Minibinder design against an HP domain-containing protein

Target, an HP domain-containing protein from Euteleostomi: MCSFQVYPYEVLSVTHRVRVKLPRDVDRTRLERHLSPEDFHIVFGMTLDQFDRMALWKKNDMKKKARLF

Starting binder, 93 residues: DNFLLNLSKKERKRIIRILGRLLRIAKILSLIFAPGEDGDDIRAKLKIIDASYNEMVRDHKAGQSPKESVKQIMSFARDLFDLFILLYKKANQ

Predicted structure:
Amino acid sequence: MCSFQVYPYEVLSVTHRVRVKLPRDVDRTRLERHLSPEDFHIVFGMTLDQFDRMALWKKNDMKKKARLF
Amino acid sequence: DNFLLNLSKKERKRIIRILGRLLRIAKILSLIFAPGEDGDDIRAKLKIIDASYNEMVRDHKAGQSPKESVKQIMSFARDLFDLFILLYKKANQ
């Protein structure tokens, strides 16, 4: 199982990336996995485990609203 | 507000099929207009959207409620539309 390097929300956000390249070890299809558990809860209002129980299209909607799509 | 709620299961299937054809076109356009590392974001979005298309097909076959089906179709259509906008921008670089 791959361990995800933790980065601040600002580094991962789509808005900020226009000016700064993503680190090479970031999985662009799973940006949310690179958040600390604390930041994940701030951004999504739930734990990663709760988030993963949601349908994929609903997760995509939430990631898009969080600018992590 | 959503006239799609009045559509039959068969009509929703037709819409899903059309969206699949559009997704196929987006994949081809990505190869043309977003090659190399410059297209990494577009290719990641394609991968995500492709997975959600497969989910939508499965959910429709399993007998998803009309209300939930319409929400899923609309969500997918928005994601696909945004992807075409990105491809259009690349084509005009």

The site combines a helical stretch of the target, including Leu56, Trp57, Lys58, Asp61 and Lys64, with the loop residues Arg17, Arg28, Thr29, Ala55 and the C-terminal Phe69. The starting binder lays helix 2 across the loops and up to Leu56, while its helix 3 covers Trp57 and faces the nearby charged residues. Nothing here has been made or assayed; all structures and binding effects are computed.

The first step is p.Lys71Arg, in binder helix 3, and it is computed to be unfavorable. Lys71 rests against the target's Trp57, whereas the arginine variant cannot be placed on the target with confidence. Both side chains are positive, so the difference may lie in how the broader guanidinium group fits beside the indole ring. Lys71 stays.

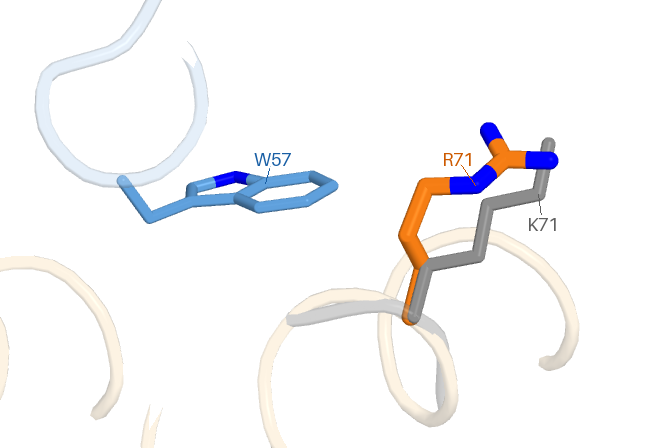
The p.Lys71Arg variant laid onto the earlier pose beside target Trp57, with the old side chain in gray, the new one in orange and the target in blue. Here and below, any dashes link polar atoms that lie close in one sampled model; the discussion ignores those that don't recur across predictions.

With p.Leu46Ala + p.Tyr88Glu, predicted affinity increases greatly. Neither position, in binder helices 2 and 3 respectively, touches the target consistently before or after, so the contacts do not explain the gain. Replacing two bulky side chains with a small one and an acidic one may change how the binder's helices settle, or suit a site rich in positive charge. Their separate contributions are unknown. Both mutations are carried forward in what is now the best design so far.

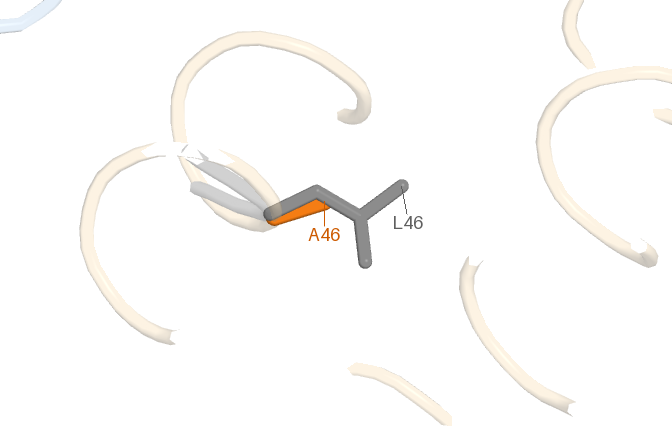
The p.Leu46Ala mutation, with no target residue near enough to show.

Next, p.Lys10Ser in binder helix 1 scores below the best design so far. Neither lysine nor serine has a lasting contact with the target. Serine is generally a weaker helix former, but the interface itself offers no explanation. Lys10 is kept.

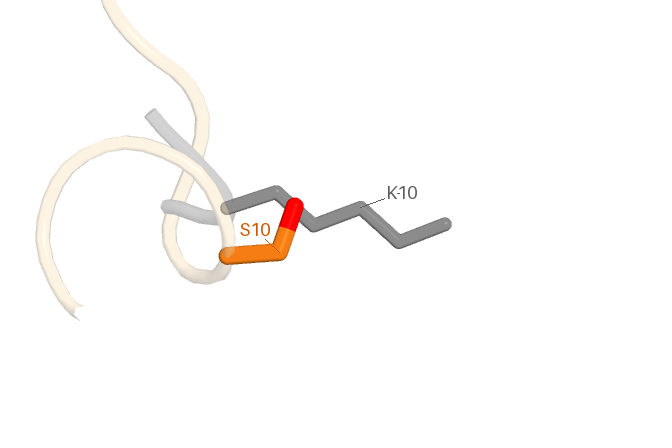
The p.Lys10Ser mutation, with no target residue in drawing range.

The pair p.Lys47His + p.Glu55Arg, both in binder helix 2, is predicted to be severely damaging. Lys47 lies against the target's Thr29, and Glu55 touches the target's Leu56 while hydrogen bonding to the backbone of Leu56 and Trp57. The variant sits differently, and neither new residue holds a contact. A carboxylate can accept hydrogen bonds from backbone NH groups and an arginine side chain cannot, which plausibly contributes, although the histidine may also matter. Both mutations are dropped.

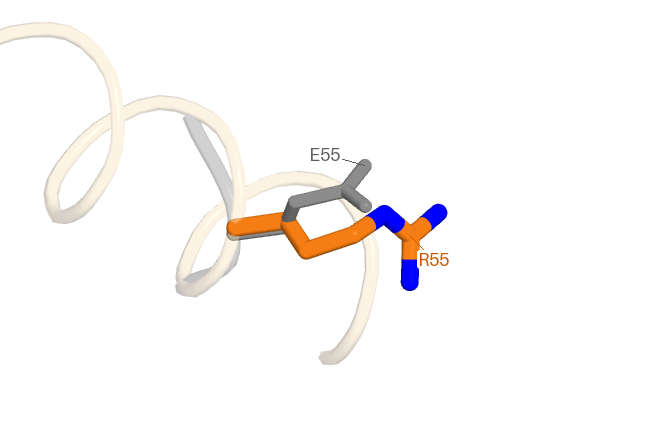
The p.Glu55Arg mutation, with the old binder laid onto the new pose and no target residue close enough to draw.

Combining p.Ala44Lys + p.Glu55Arg gives a poorer predicted binder. Ala44, in binder helix 2, fits against the target's Arg28, where a lysine would add both bulk and a like charge. The pose again changes, with Lys44 and Arg55 out of steady contact and the backbone bonds of Glu55 gone. Either mutation could be responsible, and neither is retained.

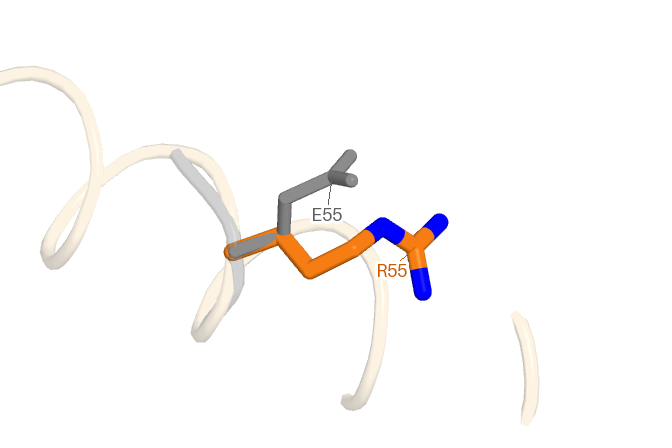
The p.Glu55Arg mutation from this pair, with the old binder superposed on the new pose and no target residue within range.

Predicted affinity decreases with p.Asp82Glu in binder helix 3. Both acids form a salt bridge with the target's Lys64, so no lost contact accounts for the result. Perhaps the shorter aspartate holds the charge in place with less flexibility. Asp82 remains.

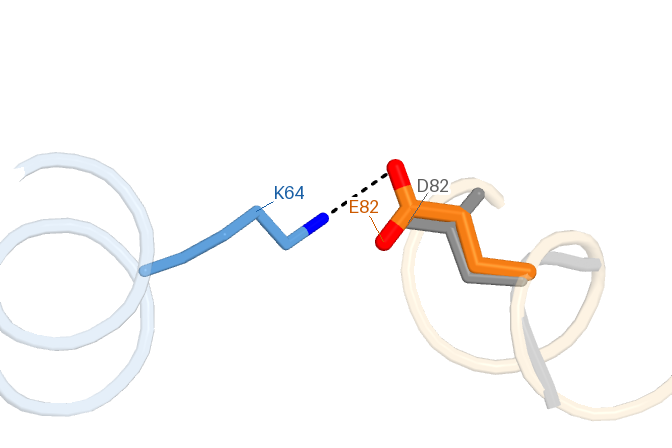
The p.Asp82Glu mutation next to target Lys64.

The step p.Lys71Gln + p.Gln72Val is computed to be unfavorable. Both helix 3 positions still lie against the target's Trp57, but contacts shift around them. Binder Glu37 gains a salt bridge to target Lys21, and binder Ser52 a hydrogen bond to target Asn60. Meanwhile binder Glu68 loses its salt bridge to target Lys58, and the target's Asp61 loses its hydrogen bond with Ser75 along with its like-charge neighbor Asp79. Touching Trp57 is apparently not enough, and the original side chains may seat helix 3 better. They are kept.

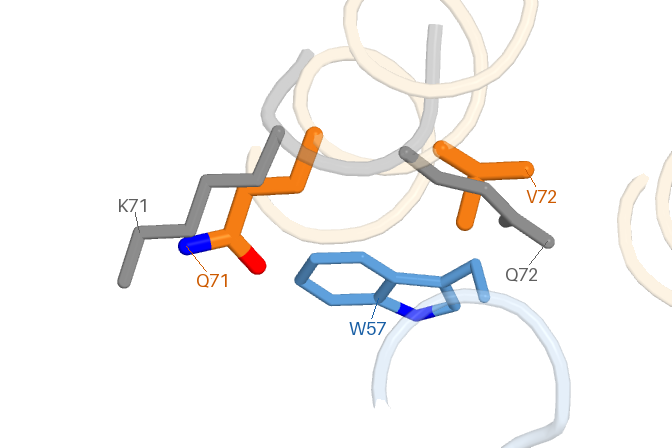
The p.Lys71Gln + p.Gln72Val mutations around target Trp57.

The variant p.Asp41Leu + p.Asp82Arg scores below the best design so far. In binder helix 2, Asp41 forms salt bridges with the target's Arg17 and Arg28, while Asp82 pairs with the target's Lys64. Leucine has no charge to offer, and arginine brings the same charge as the lysine. The binder takes another pose in which neither engages the target, as might be expected after removing acids from two separate parts of the interface. Both aspartates stay.

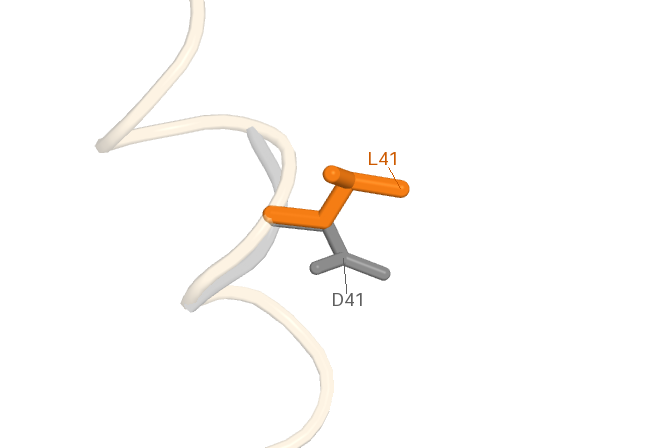
The p.Asp41Leu mutation, with the old binder laid onto the new pose and no target residue near enough to appear.

On its own, p.Glu55Lys is predicted to be damaging. The hydrogen bonds to the backbone of target Leu56 and Trp57 disappear, as does the packing against Leu56, and the binder is repositioned. This step isolates position 55. Lysine, like arginine, cannot accept those bonds, which supports the inference that the carboxylate helps fix the pose. Glu55 is retained.

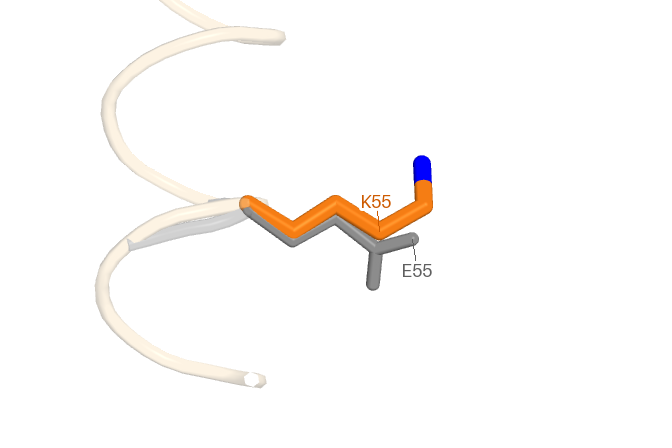
The p.Glu55Lys mutation, with the old binder overlaid on the new pose and no target residue close enough to show.

For p.Ser52Met + p.Asp79Asn, predicted affinity decreases. Ser52 in binder helix 2 only grazes the target's Leu56 and Asn60. Asp79 in helix 3 sits near the like-charged target Asp61, but it also pairs with Lys64 and rests on Phe69. The variant adopts a different pose with neither position in steady contact. Asparagine would remove the repulsion at the price of the salt bridge, and methionine may be too large for its space. The pair is discarded.

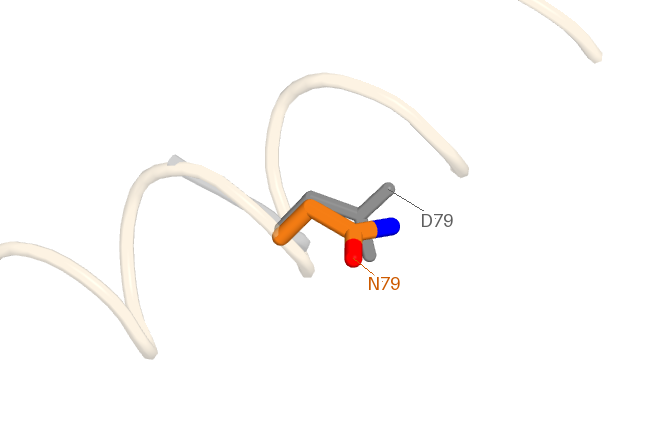
The p.Asp79Asn mutation, with the old binder laid onto the new pose and no target residue in range.

Another pairing, p.Ile48Ser + p.Asp79Tyr, also yields a poorer predicted binder. Ile48 in binder helix 2 supplies a nonpolar surface to the target's Thr29 and Phe69, which a small polar serine is ill suited to replace. Tyrosine gives up the charge that Asp79 presents to target Lys64. The pose changes and both positions lose their contacts, so the cost cannot be assigned to one. Neither mutation is kept.

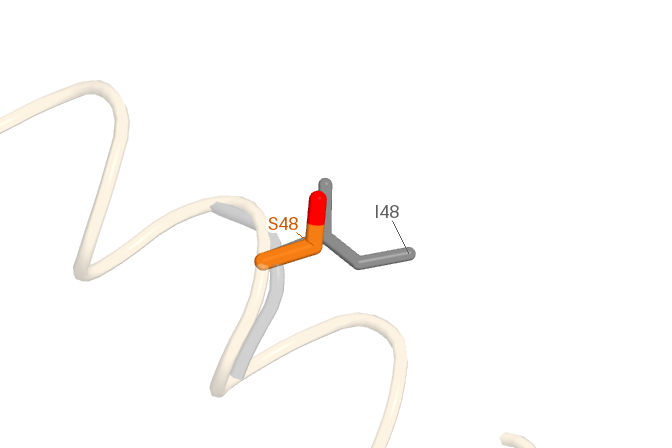
The p.Ile48Ser mutation, with the old binder superposed on the new pose and no target residue near enough to draw.

The combination p.Asp40Ala + p.Ile48Leu, in binder helix 2, is predicted to be advantageous. Ala40 lies against the target's Arg28 as Asp40 did; the aspartate had no salt bridge there to lose. Leu48 keeps the packing on target Thr29 and Phe69 and adds a backbone-mediated hydrogen bond with Asn60. Elsewhere, binder Glu37 now pairs with Arg28 and binder Ser52 settles against Leu56. The target's Asp61 loses its hydrogen bond with Ser75, but is also relieved of the nearby charge of Asp79. Together the mutations seem to seat helix 2 better, and both pass into the best design so far.

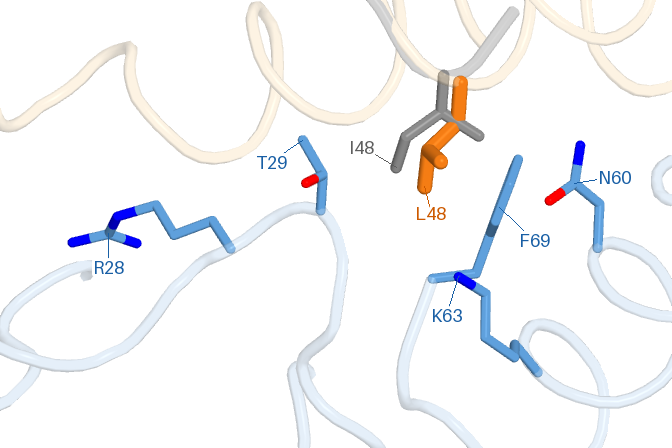
The p.Ile48Leu mutation among target Arg28, Thr29, Asn60, Lys63 and Phe69.

Predicted affinity decreases sharply with p.Asp41Asn. The binder's salt bridges to target Arg17 and Arg28 give way to a hydrogen bond with Arg28 alone. Because asparagine is nearly the same size and shape as aspartate, this points to the negative charge as the feature that matters, and it agrees with the earlier leucine variant. Asp41 stays.

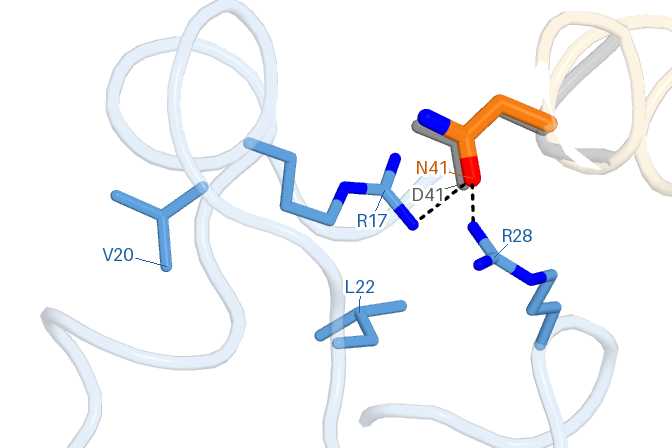
The p.Asp41Asn mutation with target Arg17, Val20, Leu22 and Arg28.

The mutation p.Ala44His is computed to be highly unfavorable. The binder's alanine sits against target Arg28, and with histidine there is no reliable model of the complex. A ring probably cannot fit where a methyl group meets the target loop, a reading that also suits the earlier lysine variant. Ala44 is kept.

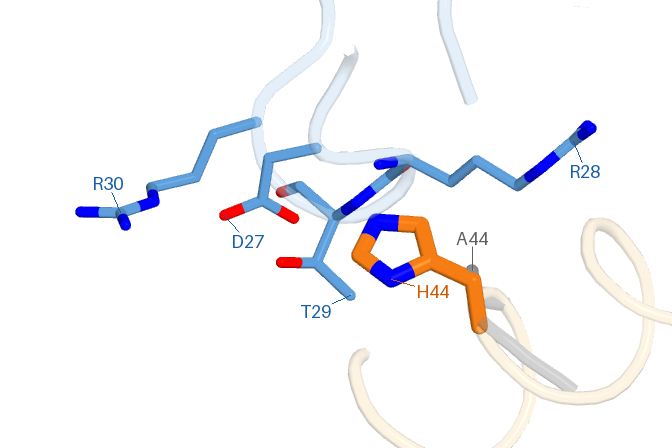
The p.Ala44His variant laid onto the earlier pose, beside target Asp27, Arg28, Thr29 and Arg30.

With p.Ala40Thr + p.Leu48Met, the design is a much poorer predicted binder. Thr40 still meets target Arg28, and Met48 still meets Thr29 and Phe69, but the hydrogen bond with Asn60 is lost. So are the contacts of binder Glu37 with Arg28, Lys47 with Thr29 and Ser52 with Leu56. Binder Ser75 regains its bond to target Asp61, and Asp79 comes close to that acid again. The contact changes that arrived with Ala40 and Leu48 are thus reversed, suggesting that exact side-chain shape at one or both positions sets the placement of helix 2. Ala40 and Leu48 remain.

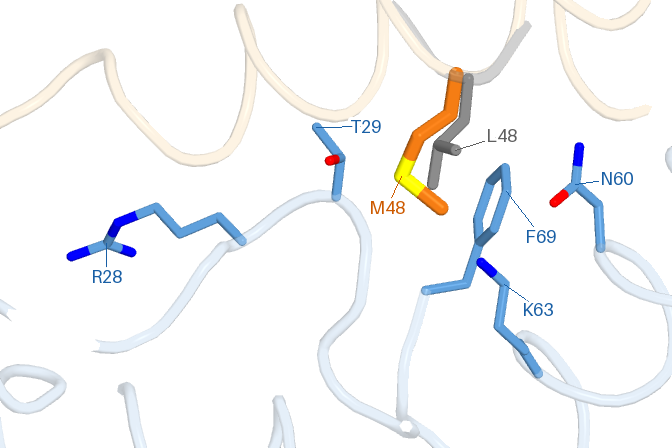
The p.Leu48Met mutation among target Arg28, Thr29, Asn60, Lys63 and Phe69.

The charge reversal p.Lys47Glu in binder helix 2 scores above the best design so far. Glutamate lies against the target's Thr29 just as lysine did, and no new salt bridge appears. The gain may come from longer-range electrostatics, since Thr29 is flanked by the target's Arg28 and Arg30. Glu47 is carried forward.

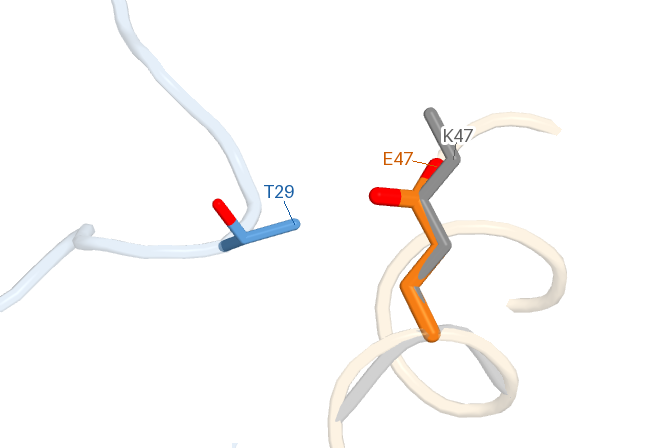
The p.Lys47Glu mutation beside target Thr29.

In binder helix 3, p.Ser75Asp + p.Asp79Leu is predicted to be very damaging. Ser75 lies against target Trp57, and Asp79 pairs with Lys64 and touches Phe69. Those contacts vanish as the binder moves to another pose. An aspartate at 75 would put negative charge near the target's Asp61, while leucine cannot form the salt bridge. Every replacement of Asp79 so far has accompanied a predicted loss, though always alongside another mutation. Both original residues stay.

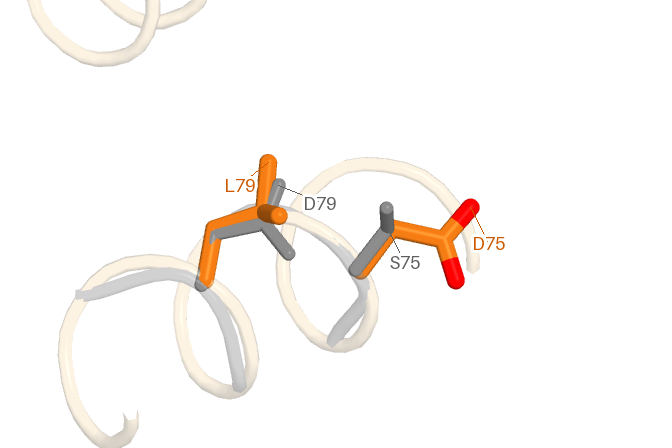
The p.Ser75Asp + p.Asp79Leu mutations, with the old binder laid onto the new pose and no target residue close enough to draw.

When p.Glu55Lys is applied to the current best design, predicted affinity decreases steeply. The binder loses its packing on target Ala55 and Leu56 and its hydrogen bonds to the backbone of Leu56 and Trp57, and the pose changes. The intervening mutations evidently do not make up for the missing carboxylate, so Glu55 is retained.

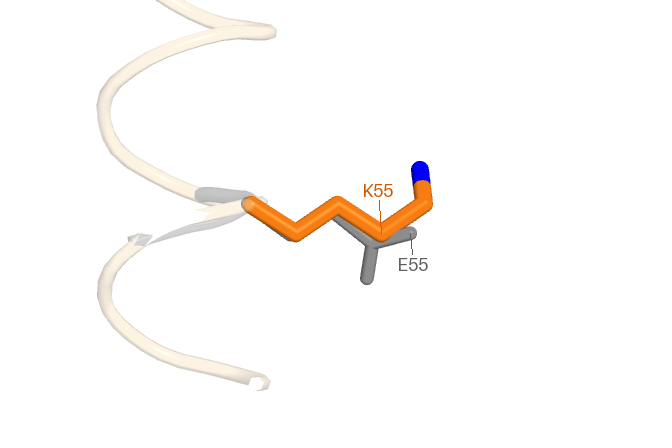
The p.Glu55Lys mutation in this background, with the old binder overlaid on the new pose and no target residue in range.

The best design overall carries p.Asp40Ala + p.Leu46Ala + p.Lys47Glu + p.Ile48Leu + p.Tyr88Glu. It is a far better predicted binder than the start, and its interface is modelled with confidence.

Final binder: DNFLLNLSKKERKRIIRILGRLLRIAKILSLIFAPGEDGADIRAKAELIDASYNEMVRDHKAGQSPKESVKQIMSFARDLFDLFILLEKKANQ

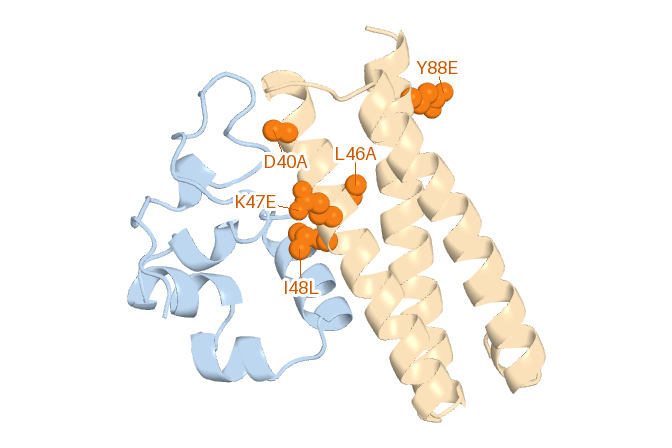
The final complex, with the target in pale blue, the binder in pale orange and the side chains that differ from the start as orange spheres.

Against this target, the predictions favor acidic side chains around a closely fitted center. The clearest cases are binder Asp41, bridging target Arg17 and Arg28, and binder Glu55, bonding to the backbone of target Leu56 and Trp57. Binder Glu37 also pairs with Arg28, Glu68 with Lys58, and Asp79 and Asp82 with Lys64, with aspartate preferred to glutamate at 82. Beside target Thr29, glutamate is favored over lysine at binder position 47.

For packing, the predictions favor a small alanine at binder position 44 against target Arg28, and Ala40 together with Leu48, which covers target Thr29 and Phe69. Binder Lys45 also holds Phe69, Ser52 meets Leu56, and Lys71, Gln72 and Ser75 surround Trp57. Away from the interface, Ala46 with Glu88 is favored for reasons the contacts do not reveal. The changes to avoid, by these predictions, are removing the charge at 41, placing a positive residue at 55, adding bulk at 44 and exchanging Lys71 for arginine; replacing Asp79 also looks risky.